Biochemist: An arginine on a strand of the target, a Streptomyces anti-sigma factor antagonist, meets both CDR2 and CDR3 of our nanobody binder. Numbering runs sequentially along each chain.

Target: MTPIHDADRPARRLRAEQRTAAGIRVVSLHGEIDHNAKDLLRKALGPYDARPAHIVADLGGVTFLDSSGISVFIAAHQQIADAGGWLRIAAPQEAVREVLRLVTVDSVIACYPTLEQALSG

Starting binder: DVQLVESGGGLVNPGGSLRLSCAASGRTISGYTMGWFRQAPGKEREFVVAIDDNGETADAVSLEGRFTISRDNAKNTVYLQINSLRPEDTAVYYCASRESSPYSFRFGPSNFDYWGQGTLVTVSS

Co-folded model of the target and the binder:
Amino acid sequence: MTPIHDADRPARRLRAEQRTAAGIRVVSLHGEIDHNAKDLLRKALGPYDARPAHIVADLGGVTFLDSSGISVFIAAHQQIADAGGWLRIAAPQEAVREVLRLVTVDSVIACYPTLEQALSG
Amino acid sequence: DVQLVESGGGLVNPGGSLRLSCAASGRTISGYTMGWFRQAPGKEREFVVAIDDNGETADAVSLEGRFTISRDNAKNTVYLQINSLRPEDTAVYYCASRESSPYSFRFGPSNFDYWGQGTLVTVSS
């Protein structure tokens, strides 16, 4: 008998997809961003190439964000900025948007209500 | 309607490679985004890769680029090349399609309209 941790359930485990459009890497995130998601989130927000540092993190599918995830976003923002790029957050759901506001992440990382607005800048 | 039939699945050793095919009929794949998903036993169907009608691709970050999609519109077929196979890649692999859109950046199962029956890939442990 093997207990399943809540974060390991399929509906809650973080998934990430990526695609580049017009020089911007769009990273679409789905599920919960907690301690168990840190490694995948770092990989999703990390550099793939010596060139691009224009990343939009689409949080439209994210249902939960805690301090573990926030620390990864802050670290990624700093690393990307140090390389001459930018990181933007798009489409956070209401609960996640409130977390970002409460801890003032939205004053450090640009947050946009929609993916389209984040892409336009 | 378009009909999708996958083929090429089978038993393969770890570290090996496999090429899957998805033959489409009933409608040309021109104008469609074609994708591959997989479903391991006891798991939800998950996105692997996709290619739009301009040849641009999207991929699941967790799969680390080991999966390559290509399309051949003249043969109305898409392919999935799987490299460096691991036992955890054991799954039923599904071909799927949707009309291409410049505004679609999401690749969940609910974002695709037409599905094949799947082909089983087994990687020995």

Structural biologist: All structures and binding effects here are computed, not measured. Binder D52, A58, S104 and F105 surround that arginine, target R19. Binder F47 and F107 rest against target E17, while binder D59 and V61 form backbone hydrogen bonds with target Q18 and A16, respectively.

Biochemist: We compare each variant with the incumbent, the best design so far. Does F to R at position 107 make the binder stick better?

Structural biologist: No, predicted binding is far worse. In CDR3, F107 lies against target E17 and makes a backbone hydrogen bond to it. Arginine might seem a natural partner for glutamate, yet no reliable pose emerges.

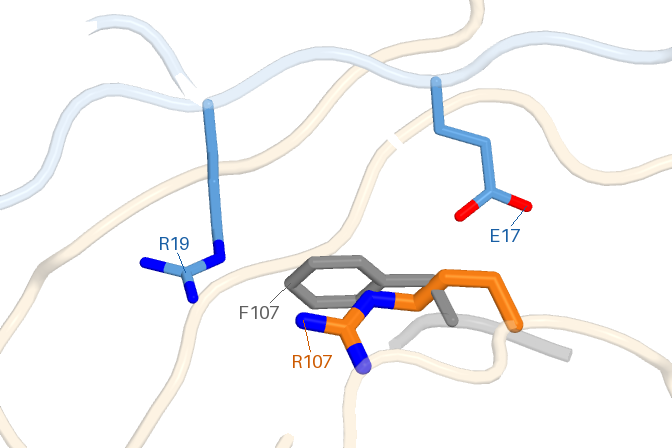
F to R at position 107, with the old side chain gray, the new one orange, and target E17 and R19 blue. Dashes in these pictures mark polar contacts in a single prediction; some don't hold up in repeat predictions, and the text doesn't count them.

Biochemist: How does S to N at position 104 fare?

Structural biologist: About equally, by prediction, so serine stays. Its backbone hydrogen bond to target R19 gives way to a glancing contact, suggesting that bond matters little.

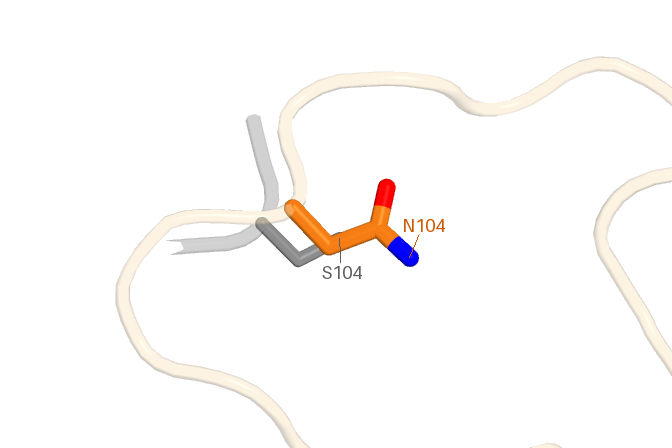
S to N at position 104.

Biochemist: Do E to S at position 56 and A to V at position 58 disrupt association?

Structural biologist: Yes, modelled association suffers severely. In CDR2, E56 only grazes target R19 and T20, while A58 sits against R19. The variant cannot be placed with confidence. Branched valine may crowd the strand, but neither change is isolated.

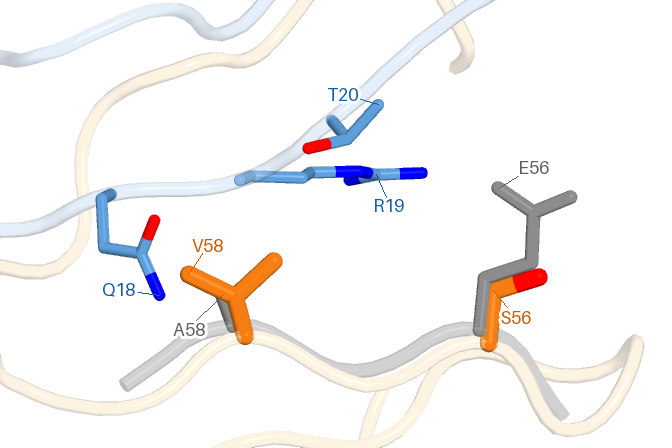
E to S at position 56 and A to V at position 58, overlaid on the incumbent's pose beside target Q18, R19 and T20.

Biochemist: Do A to L at position 58 and R to G at position 106 improve binding?

Structural biologist: No, predicted binding is much worse, with no dependable pose. Leucine adds bulk where alanine meets target R19, and glycine cannot keep binder R106's salt bridge to target D58. Either could be responsible.

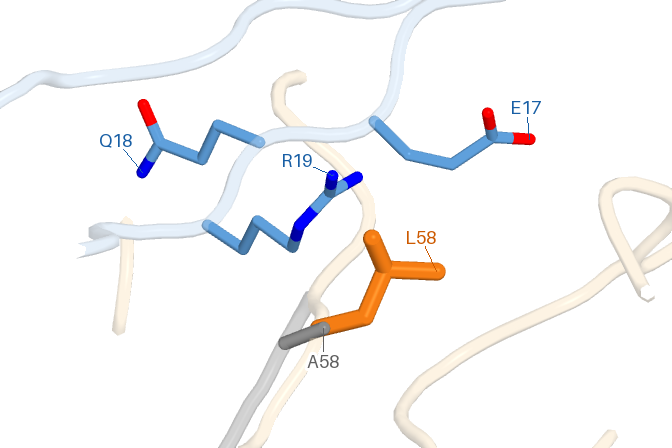
A to L at position 58, with target E17, Q18 and R19.

Biochemist: How does F to H at position 105 compare?

Structural biologist: It fares better in the predictions and becomes the incumbent. Phenylalanine contacts target R19, A21, V26, L115 and L119, with a backbone hydrogen bond to S28. Histidine keeps only R19, and binder A58 eases off that arginine. A smaller, more polar ring may suit this spot, though the lost contacts don't explain the gain.

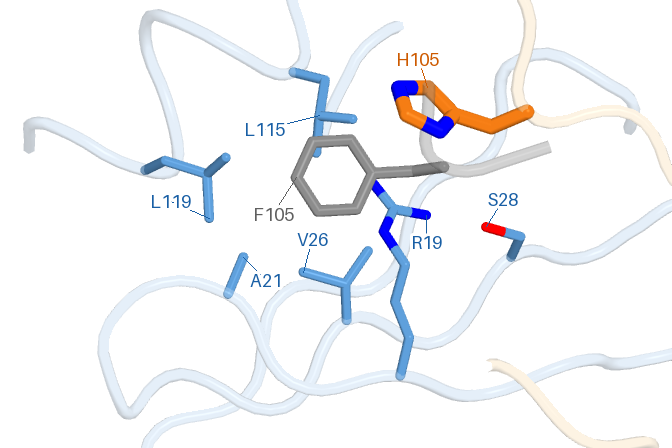
F to H at position 105, with target R19, A21, V26, S28, L115 and L119.

Biochemist: Do T to W at position 57 and F to Y at position 107 disrupt association?

Structural biologist: No, they promote predicted association, and both carry forward. Tryptophan, like threonine, merely brushes the target strand. Tyrosine keeps a ring against target E17 and adds a hydroxyl, which may suit that polar neighbour. Binder D59 loses its packing against target Q18.

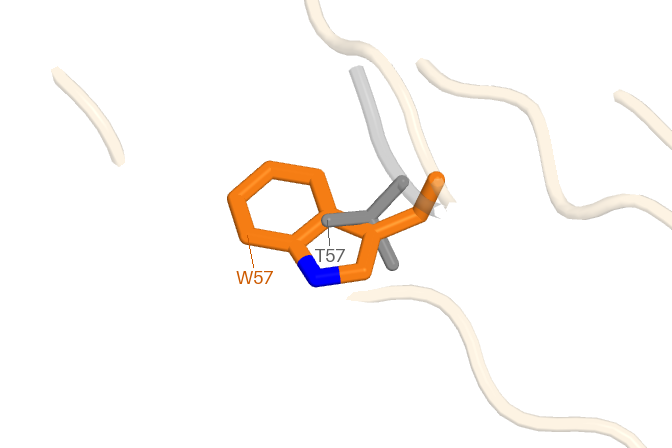
T to W at position 57.

Biochemist: Do W to Y at position 57 and Y to N at position 107 tighten binding?

Structural biologist: No, computed binding is far worse. Binder position 57 remains peripheral. Asparagine still touches target E17 and even adds a hydrogen bond, but the pose shifts. I suspect that bond cannot replace the ring.

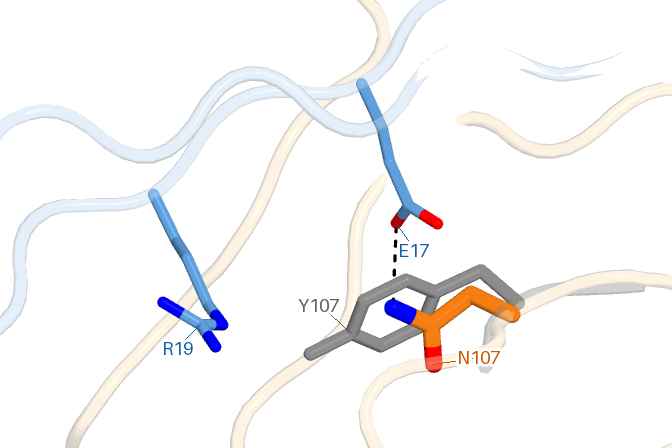
Y to N at position 107, with target E17 and R19.

Biochemist: How does H to W at position 105 fare?

Structural biologist: Worse, by prediction. Tryptophan reaches beyond target R19 to V26 and L115. Binder D52 and E56 gain salt bridges to target R19, and binder A58 settles against it again. Evidently, extra contacts need not make a better design.

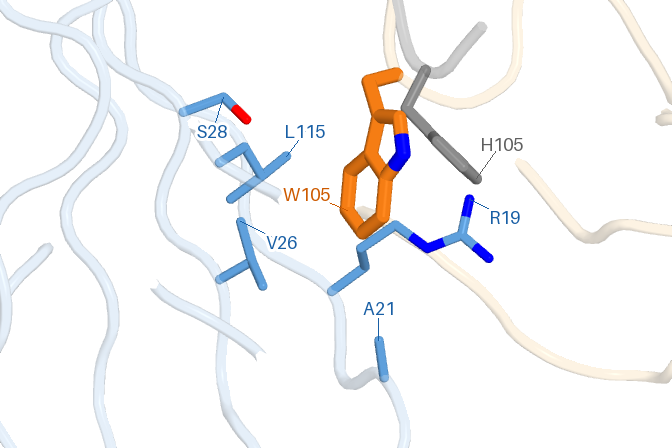
H to W at position 105, with target R19, A21, V26, S28 and L115.

Biochemist: Do A to M at position 58 and D to L at position 59 disrupt association?

Structural biologist: Yes, predicted association is badly disrupted, leaving no convincing pose. Binder A58 only skims target Q18 and R19, but D59 holds Q18 through backbone pairing and further hydrogen bonding. Leucine's side chain cannot hydrogen-bond, and methionine may crowd the strand.

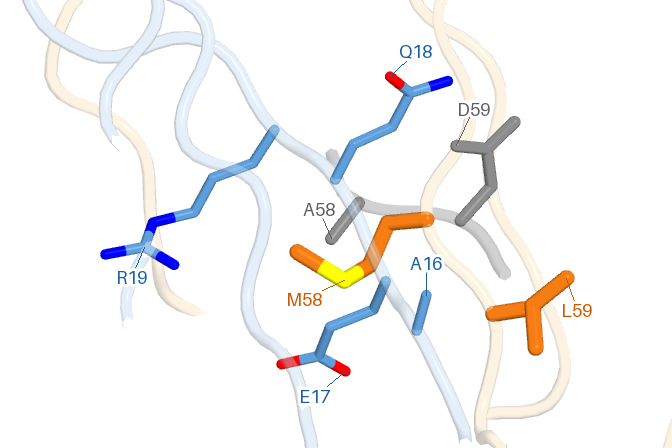
A to M at position 58 and D to L at position 59, with target A16, E17, Q18 and R19.

Biochemist: Do D to T at position 59 and Y to V at position 107 help the binder stick?

Structural biologist: No, expected binding falls sharply. Threonine keeps the backbone pairing with target Q18 but loses the additional hydrogen bond. Valine still meets target E17, though without a ring. Either loss could matter.

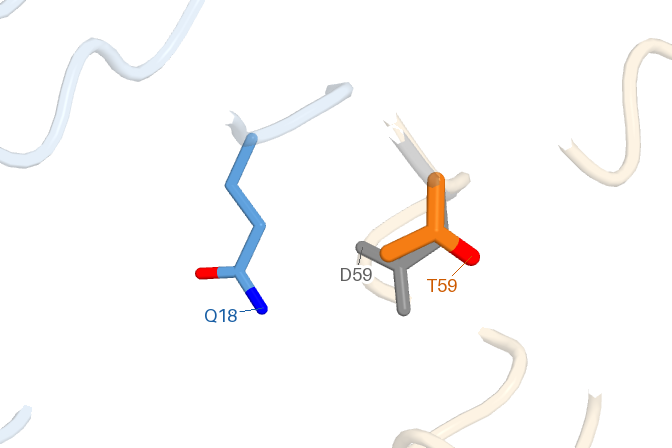
D to T at position 59, with target Q18.

Biochemist: How about D to P at position 59 with Y to Q at position 107?

Structural biologist: That variant is predicted to fare far worse, and its placement is uncertain. Proline lacks the amide hydrogen used in backbone pairing, which could undo the link to target Q18. Glutamine also removes the ring beside target E17.

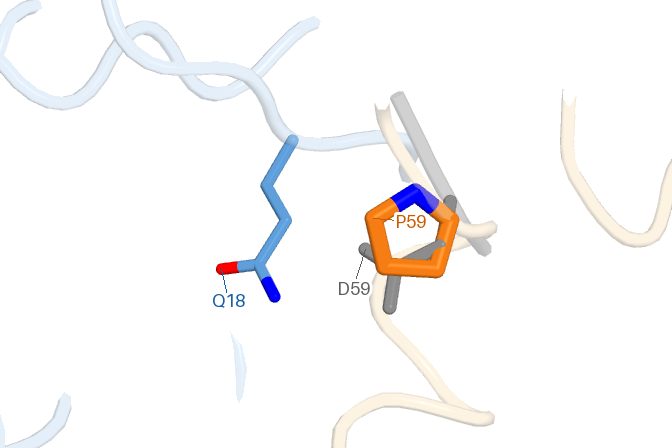
D to P at position 59, overlaid on the incumbent's pose beside target Q18.

Biochemist: Do H to Y at position 105 and S to G at position 110 disrupt association?

Structural biologist: Yes, modelled association weakens. Tyrosine recovers the original phenylalanine's contacts, and binder D52, E56 and A58 engage target R19 as they do with tryptophan. Neither residue at binder position 110 holds a steady contact. Again a larger ring accompanies a loss, although glycine might also loosen CDR3.

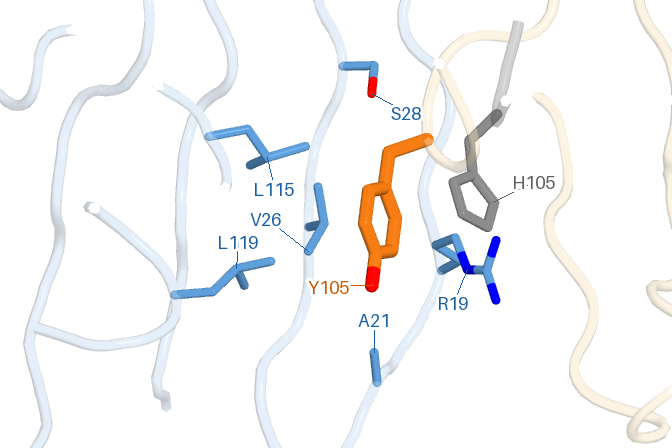
H to Y at position 105, with target R19, A21, V26, S28, L115 and L119.

Biochemist: Does W to T at position 57 improve binding?

Structural biologist: No, predicted binding stays roughly level, so the incumbent keeps tryptophan. Both residues only graze the strand, though binder D59 regains its packing against target Q18. This reversal suggests that Y107 supplies the gain in the earlier paired change.

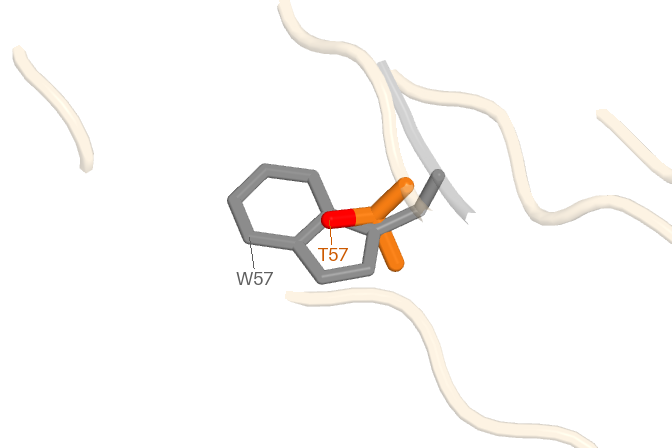
W to T at position 57.

Biochemist: How does A to P at position 58 with H to K at position 105 fare?

Structural biologist: Far worse in the predictions, with no trustworthy pose. Proline may distort the backbone beside target Q18, while lysine puts a positive charge where histidine rests against target R19. Their effects cannot be separated here.

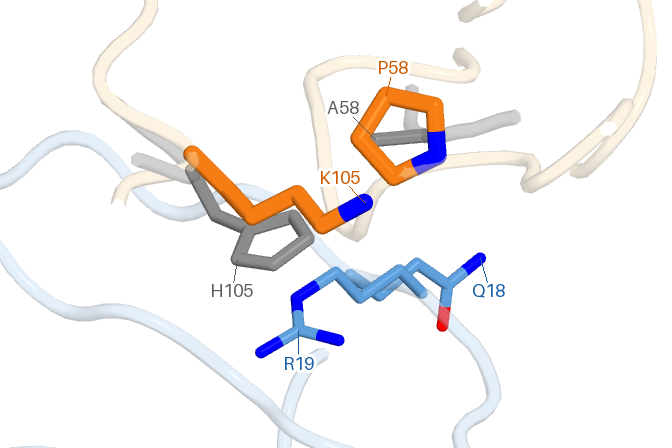
A to P at position 58 and H to K at position 105, overlaid on the incumbent's pose beside target Q18 and R19.

Biochemist: Do N to K at position 54 and S to N at position 104 disrupt association?

Structural biologist: No, predicted association improves, and both are kept. Neither position, in CDR2 and CDR3 respectively, touches the target steadily before or after, so contacts don't explain it. The earlier neutral result for N104 points tentatively to K54, but comes from a different background.

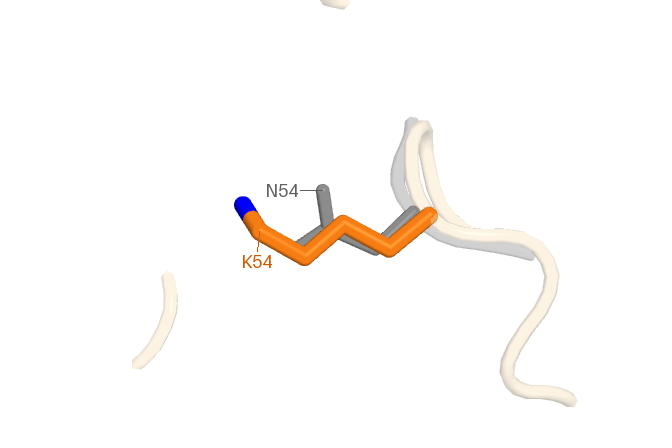
N to K at position 54.

Biochemist: Which design is best overall?

Structural biologist: The one carrying K54, W57, N104, H105 and Y107. It is predicted to bind far better than the start, with a confidently modelled interface.

Final binder: DVQLVESGGGLVNPGGSLRLSCAASGRTISGYTMGWFRQAPGKEREFVVAIDDKGEWADAVSLEGRFTISRDNAKNTVYLQINSLRPEDTAVYYCASRESSPYNHRYGPSNFDYWGQGTLVTVSS

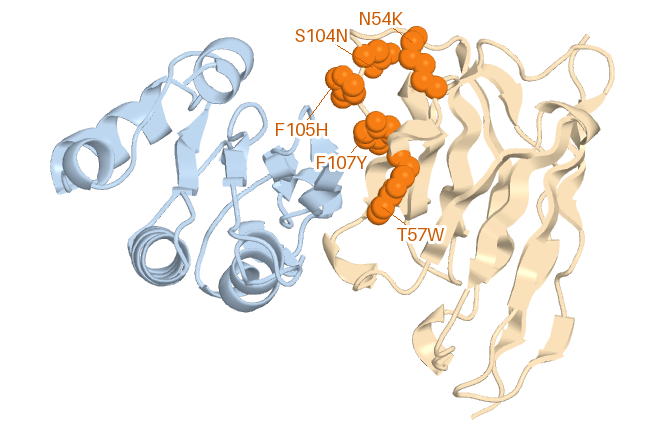
The final complex, with the target pale blue, the binder pale orange, and side chains that differ from the start as orange spheres.

Biochemist: What does this target want from a binder?

Structural biologist: The predictions favor a grip along its strand: binder D59 hydrogen-bonding to target Q18, an aromatic ring at 107, preferably tyrosine, against target E17, and compact H105 against target R19.

The framework supplies the rest, though no variant probes it. Binder V61 pairs with target A16 and nestles between the strand and target helix residues L40, K43 and A44. Binder E64 forms a salt bridge with target K43, while binder F47 and E44 meet target E17 and P10, respectively.

The predictions argue against larger rings at binder position 105 and against losing the ring at 107. They also favor leaving binder A58 and D59 alone, although that evidence comes entirely from paired changes.